The binder covers a largely nonpolar surface where strands, short stretches of helix and loops meet, much of it near the C-terminal end of the target chain. The target is a DUF4440 domain-containing protein from Mycobacteriales, possibly just one domain of it, and the binder is a nanobody. All structures and binding outcomes here come from computer prediction, not from measurement.

Target sequence: MNTELMALLDEKAIVDVTIRYATALDTKDWQRLRECFTPDAVARYGVIADCTGVDAIIEQVSDGMDYLAQTQHILTNHVVLLDGDSATCVCYLQAQHLRDNAKPSWNFILAGQYSDSLVRTGDGWRISERSLELWWTAGDPAVIARD

Starting nanobody: QVQLVESGGGLVQAGGSLRLSCAASGNISGFYSVGWYRQTPGSQRELVATINGIDNKIAGNTNYVDSVKGRFTISGDNAKNTVYLQMSSLKPEDTAVYYCNLRLFLGFGRRPEDYWGQGTQVTVSS

Computed backbone of the complex, before any changes:
């Protein structure tokens, strides 16, 4: 068994977990989103919320995203560090949010960095801890508010 | 609680310049916009300019009403927790009470909180 090939496959699988997170958010596929995390995962979204357990994560995200017409979460610049059945992954985030698809100029961009701890499970790699560090925003934050 | 203190208003001749300051105090956590609004008697407050921020960083997107584009500049000084409105090429129609606003966004899907200053008078003589 080629150890270098196994490490490349693990790195791809870990990057793929983060991409599935992004596409699950953008398609509002909350079951697929749940499958990105371990059941006891902790997510620290900084000034937005802190969540303990996958149920809390899904509730926070779905409540925050369900009313938006469109989102697009772009993840880049992944750095993966493997350590057996554990890993870390750091990547950049830029996320576009639209309230109304007919008004794309009325938008809000959230930008920053995800820092993830991941573990190998029987169902593949899953995020066990996630932190979001926010760097800047653009557009109108009223897009993500609700009266 | 967030408190806002405006300064820098006054009387100026047409074509002149003024710089308004809005100093923020208190703990700010979250996404926010800081902006200047102006109001003449009998009218609603009109947005003039805004700048976005996160926590103690005022460095986001800016927005201006068309009537002030190219003449007014909004900026932030993170060390002083202060937002400035540099007004140049002032016209008599810029005469108004100028109010600083901070709109704090408490999270996705939450109602924002608005904080207002007391206002500062700007009078542009012809």
């Amino acid at each position: 068994m080629n150890t270098e090939l196994m490490a490349l496959l693990d790195e791809k699988a870990i990057v793929d977990v983060t991409i599935r997170y992004a596409t699950a958010l953008d398609t509002k596929d909350w079951q697929r989103l749940r499958e990105c995390f371990t059941p006891d995962a902790v997510a620290r979204y900084g000034v937005i919320a802190d969540c303990t357990g996958v149920d809390a994560i899904i509730e926070q995200v779905s409540d925050g995203m369900d009313y938006l017409a469109q989102t697009q979460h772009i993840l880049t610049n992944h750095v993966v560090l493997l350590d057996g059945d554990s890993a870390t992954c750091v990547c950049y985030l830029q996320a576009q949010h639209l309230r109304d698809n007919a008004k794309p100029s009325w938008n809000f961009i959230l930008a920053g960095q995800y820092s993830d701890s991941l573990v190998r499970t029987g169902d593949g790699w899953r995020i066990s801890e996630r932190s979001l560090e926010l760097w800047w925003t653009a557009g109108d934050p009223a897009v993500i508010a609700r009266d | 609680q967030v408190q806002l203190v405006e300064s820098g208003g006054g009387l100026v001749q047409a074509g002149g310049s003024l710089r308004l300051s809005c100093a923020a105090s208190g703990n700010i956590s979250g996404f926010y916009s800081v902006g200047w609004y102006r109001q003449t008697p009998g009218s609603q407050r009109e947005l003039v300019a805004t700048i976005n921020g996160i926590d103690n960083k005022i460095a986001g997107n800016t927005n201006y009403v068309d009537s002030v584009k190219g003449r007014f500049t909004i900026s932030g000084d993170n060390a002083k927790n202060t937002v400035y409105l540099q007004m140049s090429s002032l016209k008599p129609e810029d005469t108004a009470v100028y109010y600083c606003n901070l709109r704090l966004f408490l999270g996705f899907g939450r109602r924002p909180e608005d904080y207002w200053g007391q206002g500062t008078q700007v009078t542009v003589s012809s």

Residues are numbered sequentially along each chain, not by an antibody scheme. Mutations are always in the binder, and each design is built on and compared with the current lead, initially the starting nanobody.

## F31W and G109M

What's the likely effect of F31W with G109M? Likely a loss in predicted binding. Binder Phe31, in CDR1, rests against target Val47, Ile48, Phe108, Leu110, Leu134, Thr137 and Ile144. In CDR3, the Gly109 backbone hydrogen-bonds to target Tyr67 and Ile144. The mutant has no reliable pose. Added bulk could crowd either site, but the pair cannot show which.

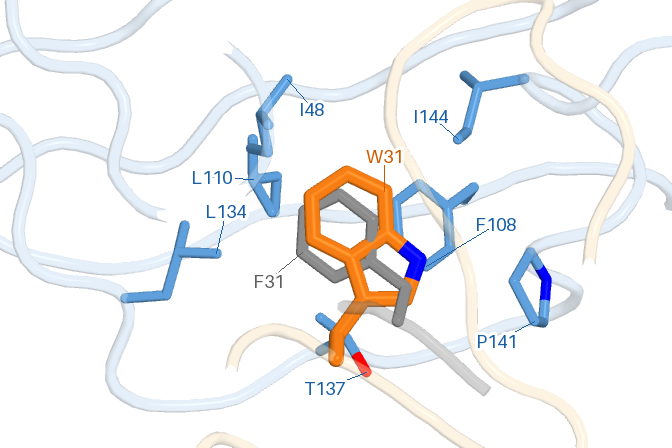
F31W near target Ile48, Leu110 and Leu134, with the old side chain gray, the new one orange and target residues blue. Throughout, dashed lines are the polar contacts of just the one model drawn; the text goes by what most predictions agree on, which may be fewer bonds.

## F31Y and N52T

Should F31Y with N52T be a priority to make? No, predicted binding falls sharply, and the complex cannot be modelled with confidence. Tyrosine adds a hydroxyl to a ring in greasy surroundings. In CDR2, Asn52 hydrogen-bonds to the backbone of target Gly139 and leans on Pro141, and the shorter threonine may not reach. Either could be responsible.

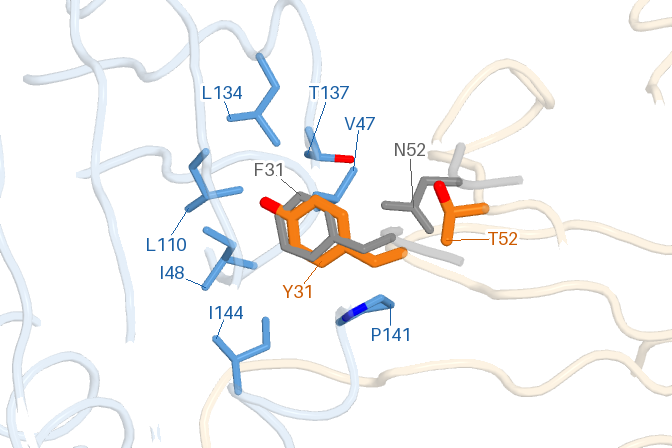
F31Y and N52T with target Val47, Ile48, Thr137 and Pro141.

## F108Q

How does F108Q look for binding? Very poor: predicted binding deteriorates greatly. The binder's Phe108, in CDR3, nestles among target Ile48, Gly64, Met65, His97, Leu110 and Ile144. With glutamine, no dependable pose emerges. A polar amide is probably a poor substitute for a flat ring in this mostly hydrophobic pocket.

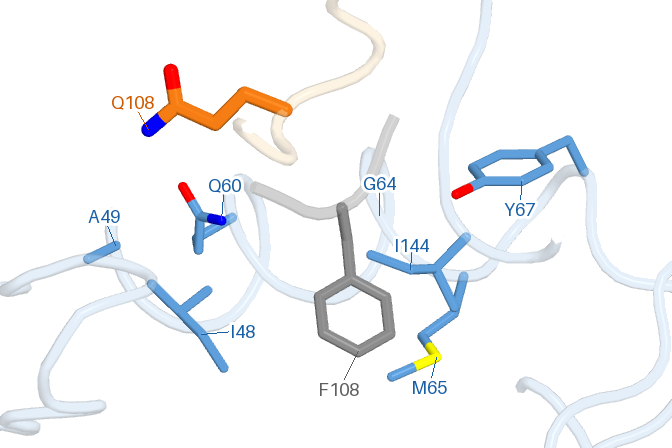
F108Q, laid onto the earlier pose, with target Ile48, Gly64, Met65 and Ile144.

## N52Y and F108S

True or false: N52Y with F108S would favor binding over the current lead. False; the pair is predicted to disfavor it strongly, and the binder's placement becomes uncertain. Serine would leave the pocket around binder position 108 nearly empty, while tyrosine replaces the amide that bonds to target Gly139. Losing the ring is a plausible cause, though it is not isolated here.

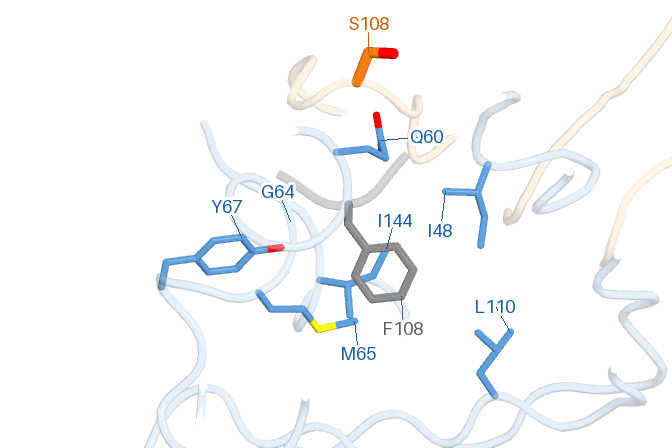
F108S, laid onto the earlier pose, with target Ile48, Met65, Leu110 and Ile144.

## D55G and F105Y

Do D55G and F105Y together improve or worsen binding? They improve it in the prediction, and this design becomes the current lead. In CDR3, Tyr105 lies against target Pro141, Ala142 and Ala145, as phenylalanine does. In CDR2, Asp55 only grazes target Val47, and glycine makes no lasting contact.

Binder Arg111 gains packing against target Arg146, while binder Asn52 loses it with Pro141 and binder Phe108 with Ile48 and Gly64. Removing a charge beside a nonpolar patch might help, but the contacts do not clearly explain the gain.

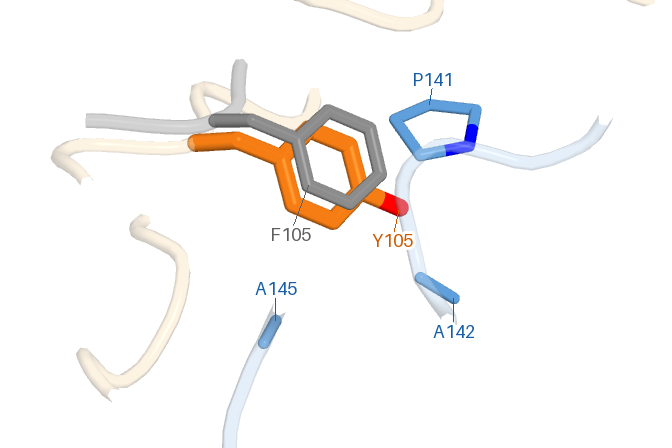
F105Y with target Pro141, Ala142 and Ala145.

## R110K

Is R110K a downgrade from the current lead? No, it is predicted to be essentially a lateral move, and it is not adopted. In CDR3, Arg110 forms a salt bridge with target Asp63 and a backbone hydrogen bond with target Arg146. Lysine keeps only the backbone bond, suggesting that the salt bridge contributes little.

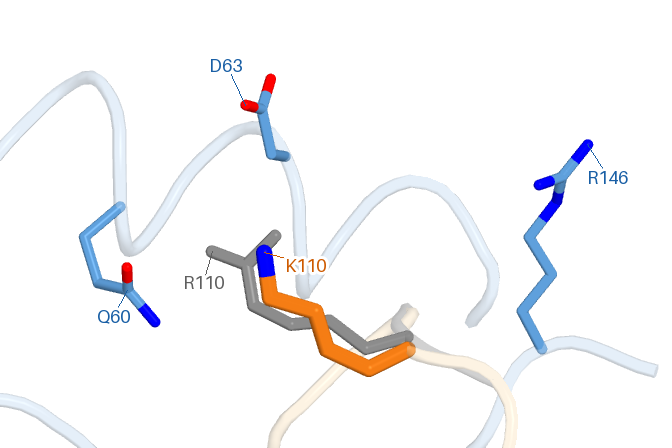
R110K with target Gln60, Asp63 and Arg146.

## Y105R

What is Y105R likely to do? It likely causes a large loss in predicted binding, with no trustworthy pose. The binder's Tyr105 covers target Pro141, Ala142 and Ala145. These small nonpolar side chains offer no partner for arginine's charge and probably suit a flat ring much better.

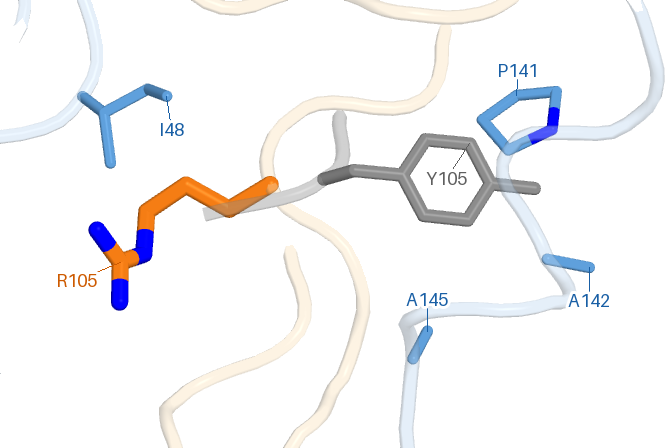
Y105R, laid onto the earlier pose, with target Pro141, Ala142 and Ala145.

## F108M

Should I prioritize F108M? No, deprioritize it; predicted binding falls. In the current lead, binder Phe108 contacts target Leu68, His97, Leu110 and Ile144. Methionine holds His97 and Ile144 but loses the leucines, and binder Arg111 no longer rests on target Arg146. Unlike glutamine, methionine retains a pose, so hydrophobicity seems to help, although the pocket apparently prefers the ring's shape.

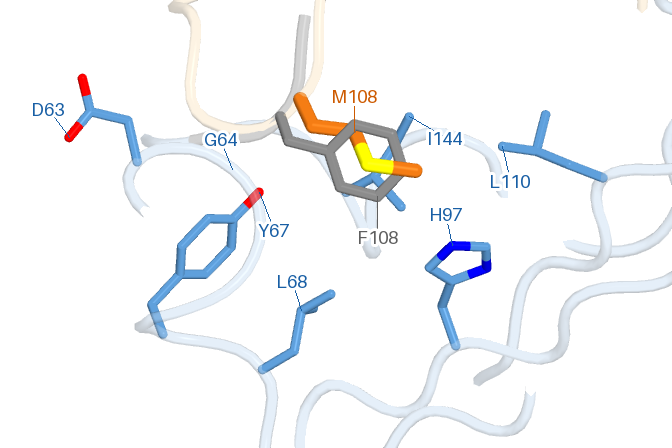
F108M with target Leu68, His97, Leu110 and Ile144.

## F31I and Y105R

How does F31I with Y105R look? Very poor, with much weaker predicted binding and no settled pose. Isoleucine removes the binder ring that meets target Ile48, Leu110, Leu134, Thr137 and Ile144, and arginine removes the one over Pro141. Y105R does similar damage alone, so this says little about isoleucine.

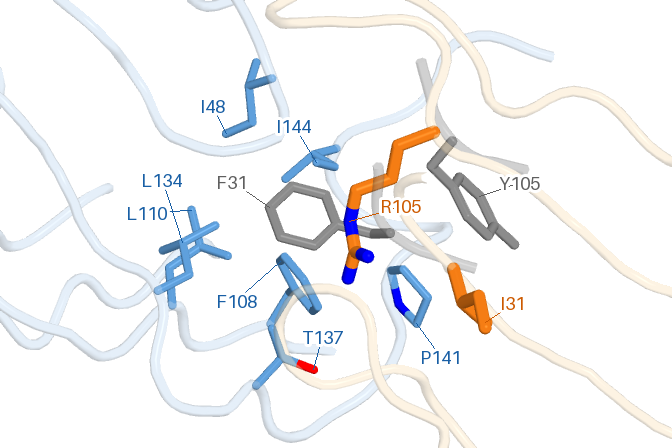
F31I and Y105R, laid onto the earlier pose, with target Ile48, Leu110, Pro141 and Ile144.

## G30Y and Y105S

True or false: G30Y with Y105S would favor binding. False; it is expected to disfavor binding heavily. In CDR1, Tyr30 presses against target Val47, which glycine merely skims. Ser105, however, gives up tyrosine's packing and only brushes target Pro141 and Ile144.

The interface rearranges. Binder Ser33 meets target Pro141, binder Asn52 hydrogen-bonds to Thr137, and binder Arg103 forms a salt bridge with Asp140. Meanwhile binder Phe108 leaves Leu68, and binder Arg110 and Arg111 lose their backbone bond and packing, respectively, with target Arg146. The new contacts seem not to repay a loosened CDR3.

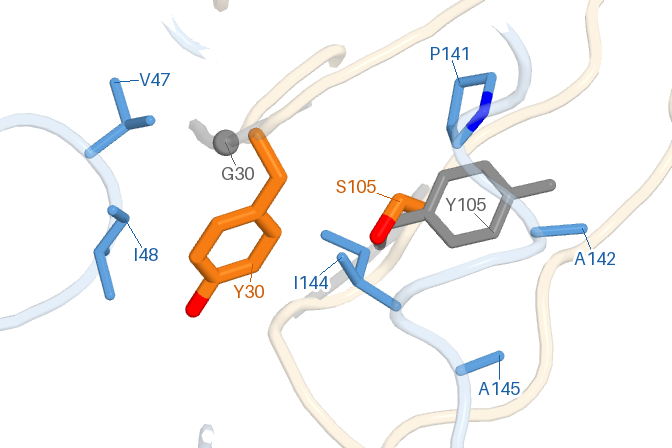
Y105S and G30Y with target Val47, Pro141, Ala142 and Ala145.

## L106V and G109V

Can you tell me whether L106V with G109V improves or worsens binding? It worsens predicted binding greatly, leaving no credible pose. In CDR3, Leu106 hardly meets target Ile48, whereas the Gly109 backbone hydrogen-bonds to target Ile144 and Arg146. Branched valines may distort this loop, particularly in place of flexible glycine, but neither is tested alone.

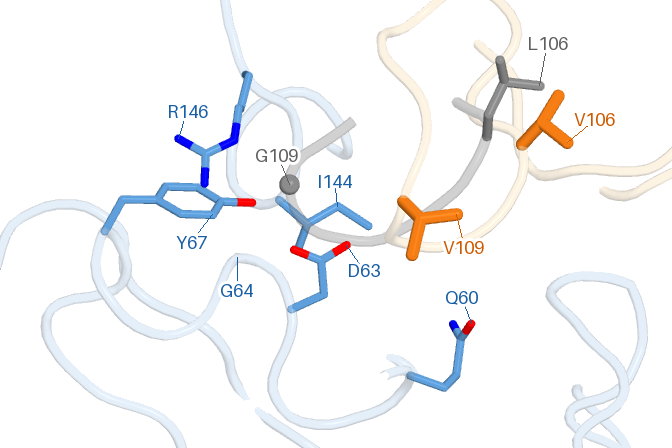
G109V and L106V, laid onto the earlier pose, with target Tyr67, Ile144 and Arg146.

## Y105E and F108M

Should Y105E with F108M count as a downgrade? Yes, a severe one in the prediction, with the pose left unresolved. The binder loses both its ring over target Pro141 and its ring beside His97 and Ile144. Since F108M alone costs less, glutamate probably adds to the harm by putting a charge on a nonpolar patch.

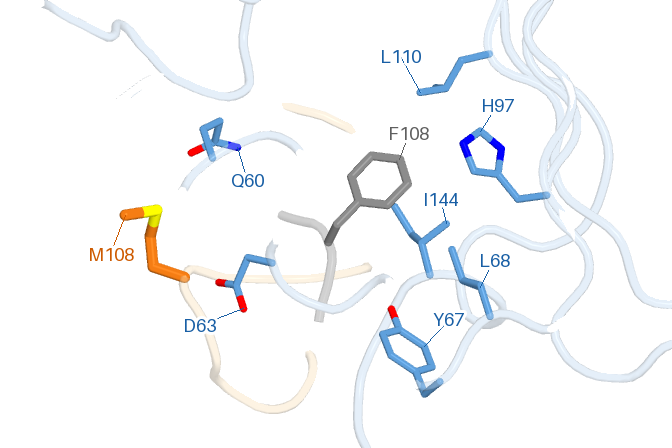
F108M, laid onto the earlier pose, with target Leu68, His97, Leu110 and Ile144.

## I54K and P112A

What's the likely effect of I54K with P112A? Binding is predicted to weaken. In CDR2, Ile54 sits against target Leu134, Trp136 and Thr137, while lysine just grazes Leu134. In CDR3, Pro112 lightly touches target Ala145 and Arg146, and alanine only Arg146.

Binder Phe108 regains target Ile48 and Gly64, but binder Phe31 loses Ile144 and binder Arg111 loses its packing with Arg146. The missing hydrophobic cover at position 54 is a plausible cause, though removing proline may also relax CDR3.

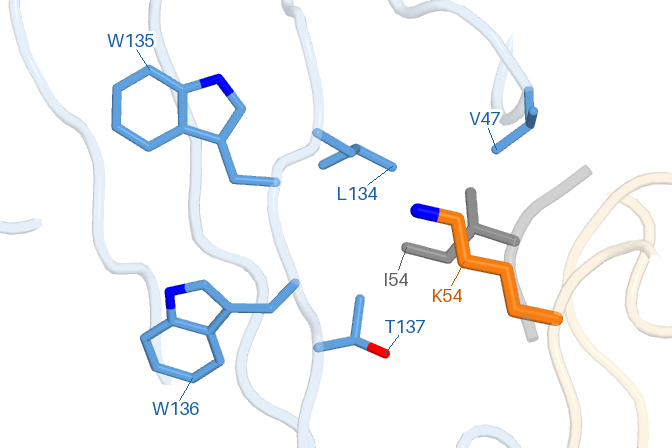
I54K with target Leu134, Trp135, Trp136 and Thr137.

## I54F

Is I54F worth prioritizing? Yes; predicted binding rises, and this design becomes the current lead. Phenylalanine keeps isoleucine's contacts with target Leu134, Trp136 and Thr137 and extends to Trp135. Binder Gly30 also gains a backbone hydrogen bond with target Val47. The broader hydrophobic face probably covers this tryptophan-bearing strand more fully.

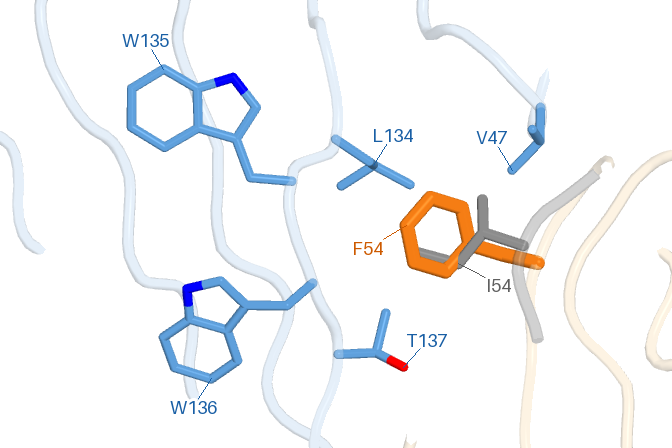
I54F with target Leu134, Trp135, Trp136 and Thr137.

## S29D

How does S29D look for binding? Unremarkable, with predicted binding about unchanged, so the current lead stays. In CDR1, Ser29 hydrogen-bonds to the backbone of target Val47, while aspartate makes only glancing contact. That bond appears dispensable, perhaps because it lies at the rim, where water can replace it.

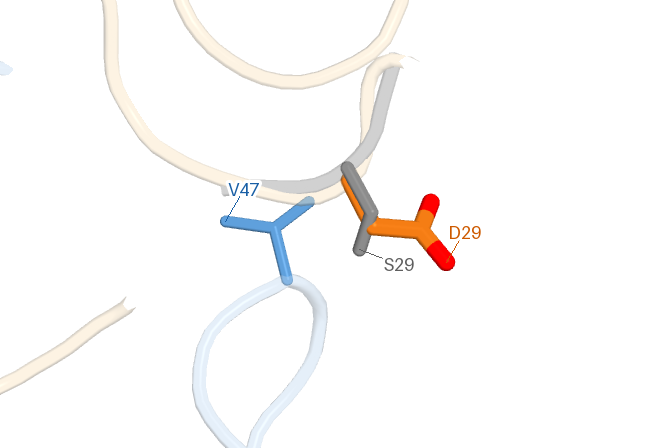
S29D beside target Val47.

## G30F and N52D

True or false: G30F with N52D would favor binding. False; predicted binding is far weaker. Binder Phe30 trades glycine's backbone bond with target Val47 for packing against Val47, Ile48 and Leu134. Neighboring Phe31 loses target Val47, Ile48 and Leu110 and shifts onto Pro141, as though displaced by the new ring. Binder Asp52, lacking asparagine's side-chain hydrogen donor, loses the bond to target Gly139. Both changes could contribute.

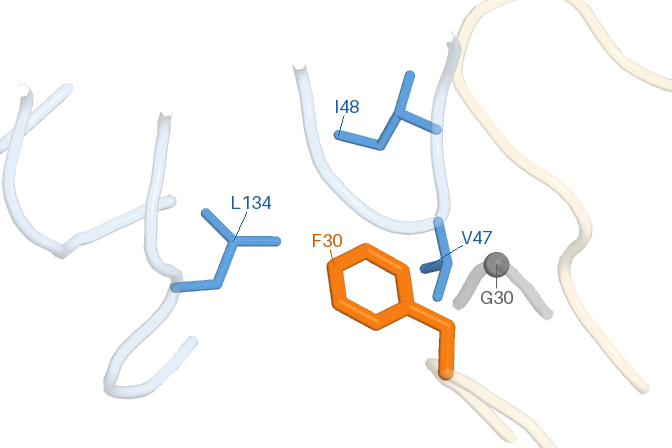
G30F with target Val47, Ile48 and Leu134.

## L106P and R110K

Does L106P with R110K improve or worsen binding? The pair is predicted to improve it, and becomes the current lead. Binder Pro106 skims target Val47 and Ile48, where leucine skims only Ile48. Lys110 again drops the salt bridge with target Asp63 but keeps the backbone bond with Arg146, and binder Arg111 loses packing against target Asp147.

These contacts do not explain the gain. R110K is neutral in an earlier design, which hints that proline helps, perhaps by stiffening CDR3, but L106P is not tested alone.

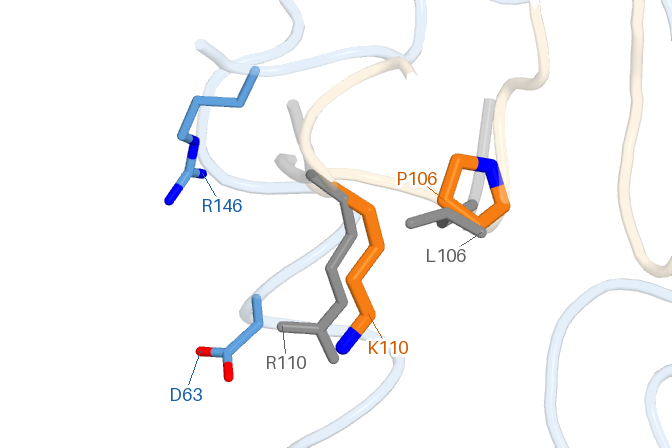
R110K and L106P with target Asp63 and Arg146.

## G30L and Y32R

Would G30L with Y32R be a downgrade from the current lead? Yes, a predicted downgrade. In CDR1, Leu30 makes only the same faint contact with target Val47 as glycine. Tyr32 lightly touches target Pro141, and arginine finds no steady partner. Such small contact changes leave the loss unexplained, although the loop's shape may suffer.

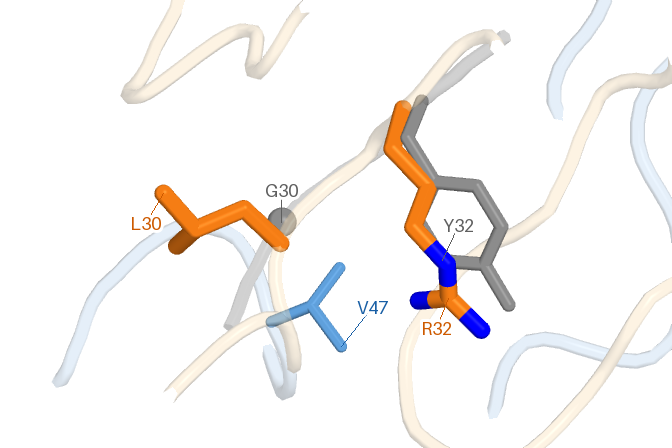
G30L and Y32R near target Val47.

## What the target wants

The best design carries I54F, D55G, F105Y, L106P and R110K. It is predicted to bind far better than the starting nanobody, with a confidently modelled interface.

Final nanobody: QVQLVESGGGLVQAGGSLRLSCAASGNISGFYSVGWYRQTPGSQRELVATINGFGNKIAGNTNYVDSVKGRFTISGDNAKNTVYLQMSSLKPEDTAVYYCNLRLYPGFGKRPEDYWGQGTQVTVSS

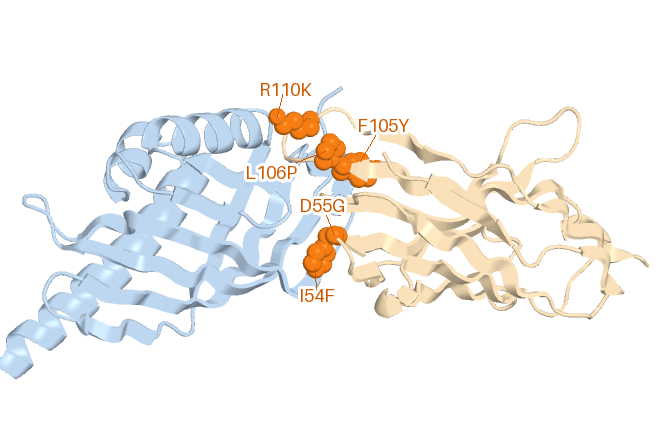
The final complex, with the target pale blue, the binder pale orange and side chains that differ from the start as orange spheres.

The predictions favor aromatic rings on the target's nonpolar patches. Binder Phe108 fills the pocket by target Met65, His97, Leu110 and Ile144, where even methionine falls short. Binder Tyr105 covers Pro141, Ala142 and Ala145, as phenylalanine also can, and binder Phe54 outdoes isoleucine along Leu134 to Thr137. Binder Phe31 spans Val47, Ile48, Leu134 and Ile144, and looks worth keeping, although it is never mutated alone.

Hydrogen bonds to the target's backbone surround these rings. Binder Asn52 and framework Asn61 reach target Gly139, and binder Lys57 reaches Trp135. The backbones of binder Gly109 and Lys110 pair with target Ile144 and Arg146. Position 110 accepts lysine or arginine, position 29 accepts serine or aspartate, and Gly55 and Pro106 each arrive in a favorable pair.

The predictions disfavor charged or small polar replacements for the binder's rings at 105 and 108. On weaker evidence from paired mutations, they also argue against lysine at 54, replacing Asn52, and adding bulk at Gly30 or Gly109.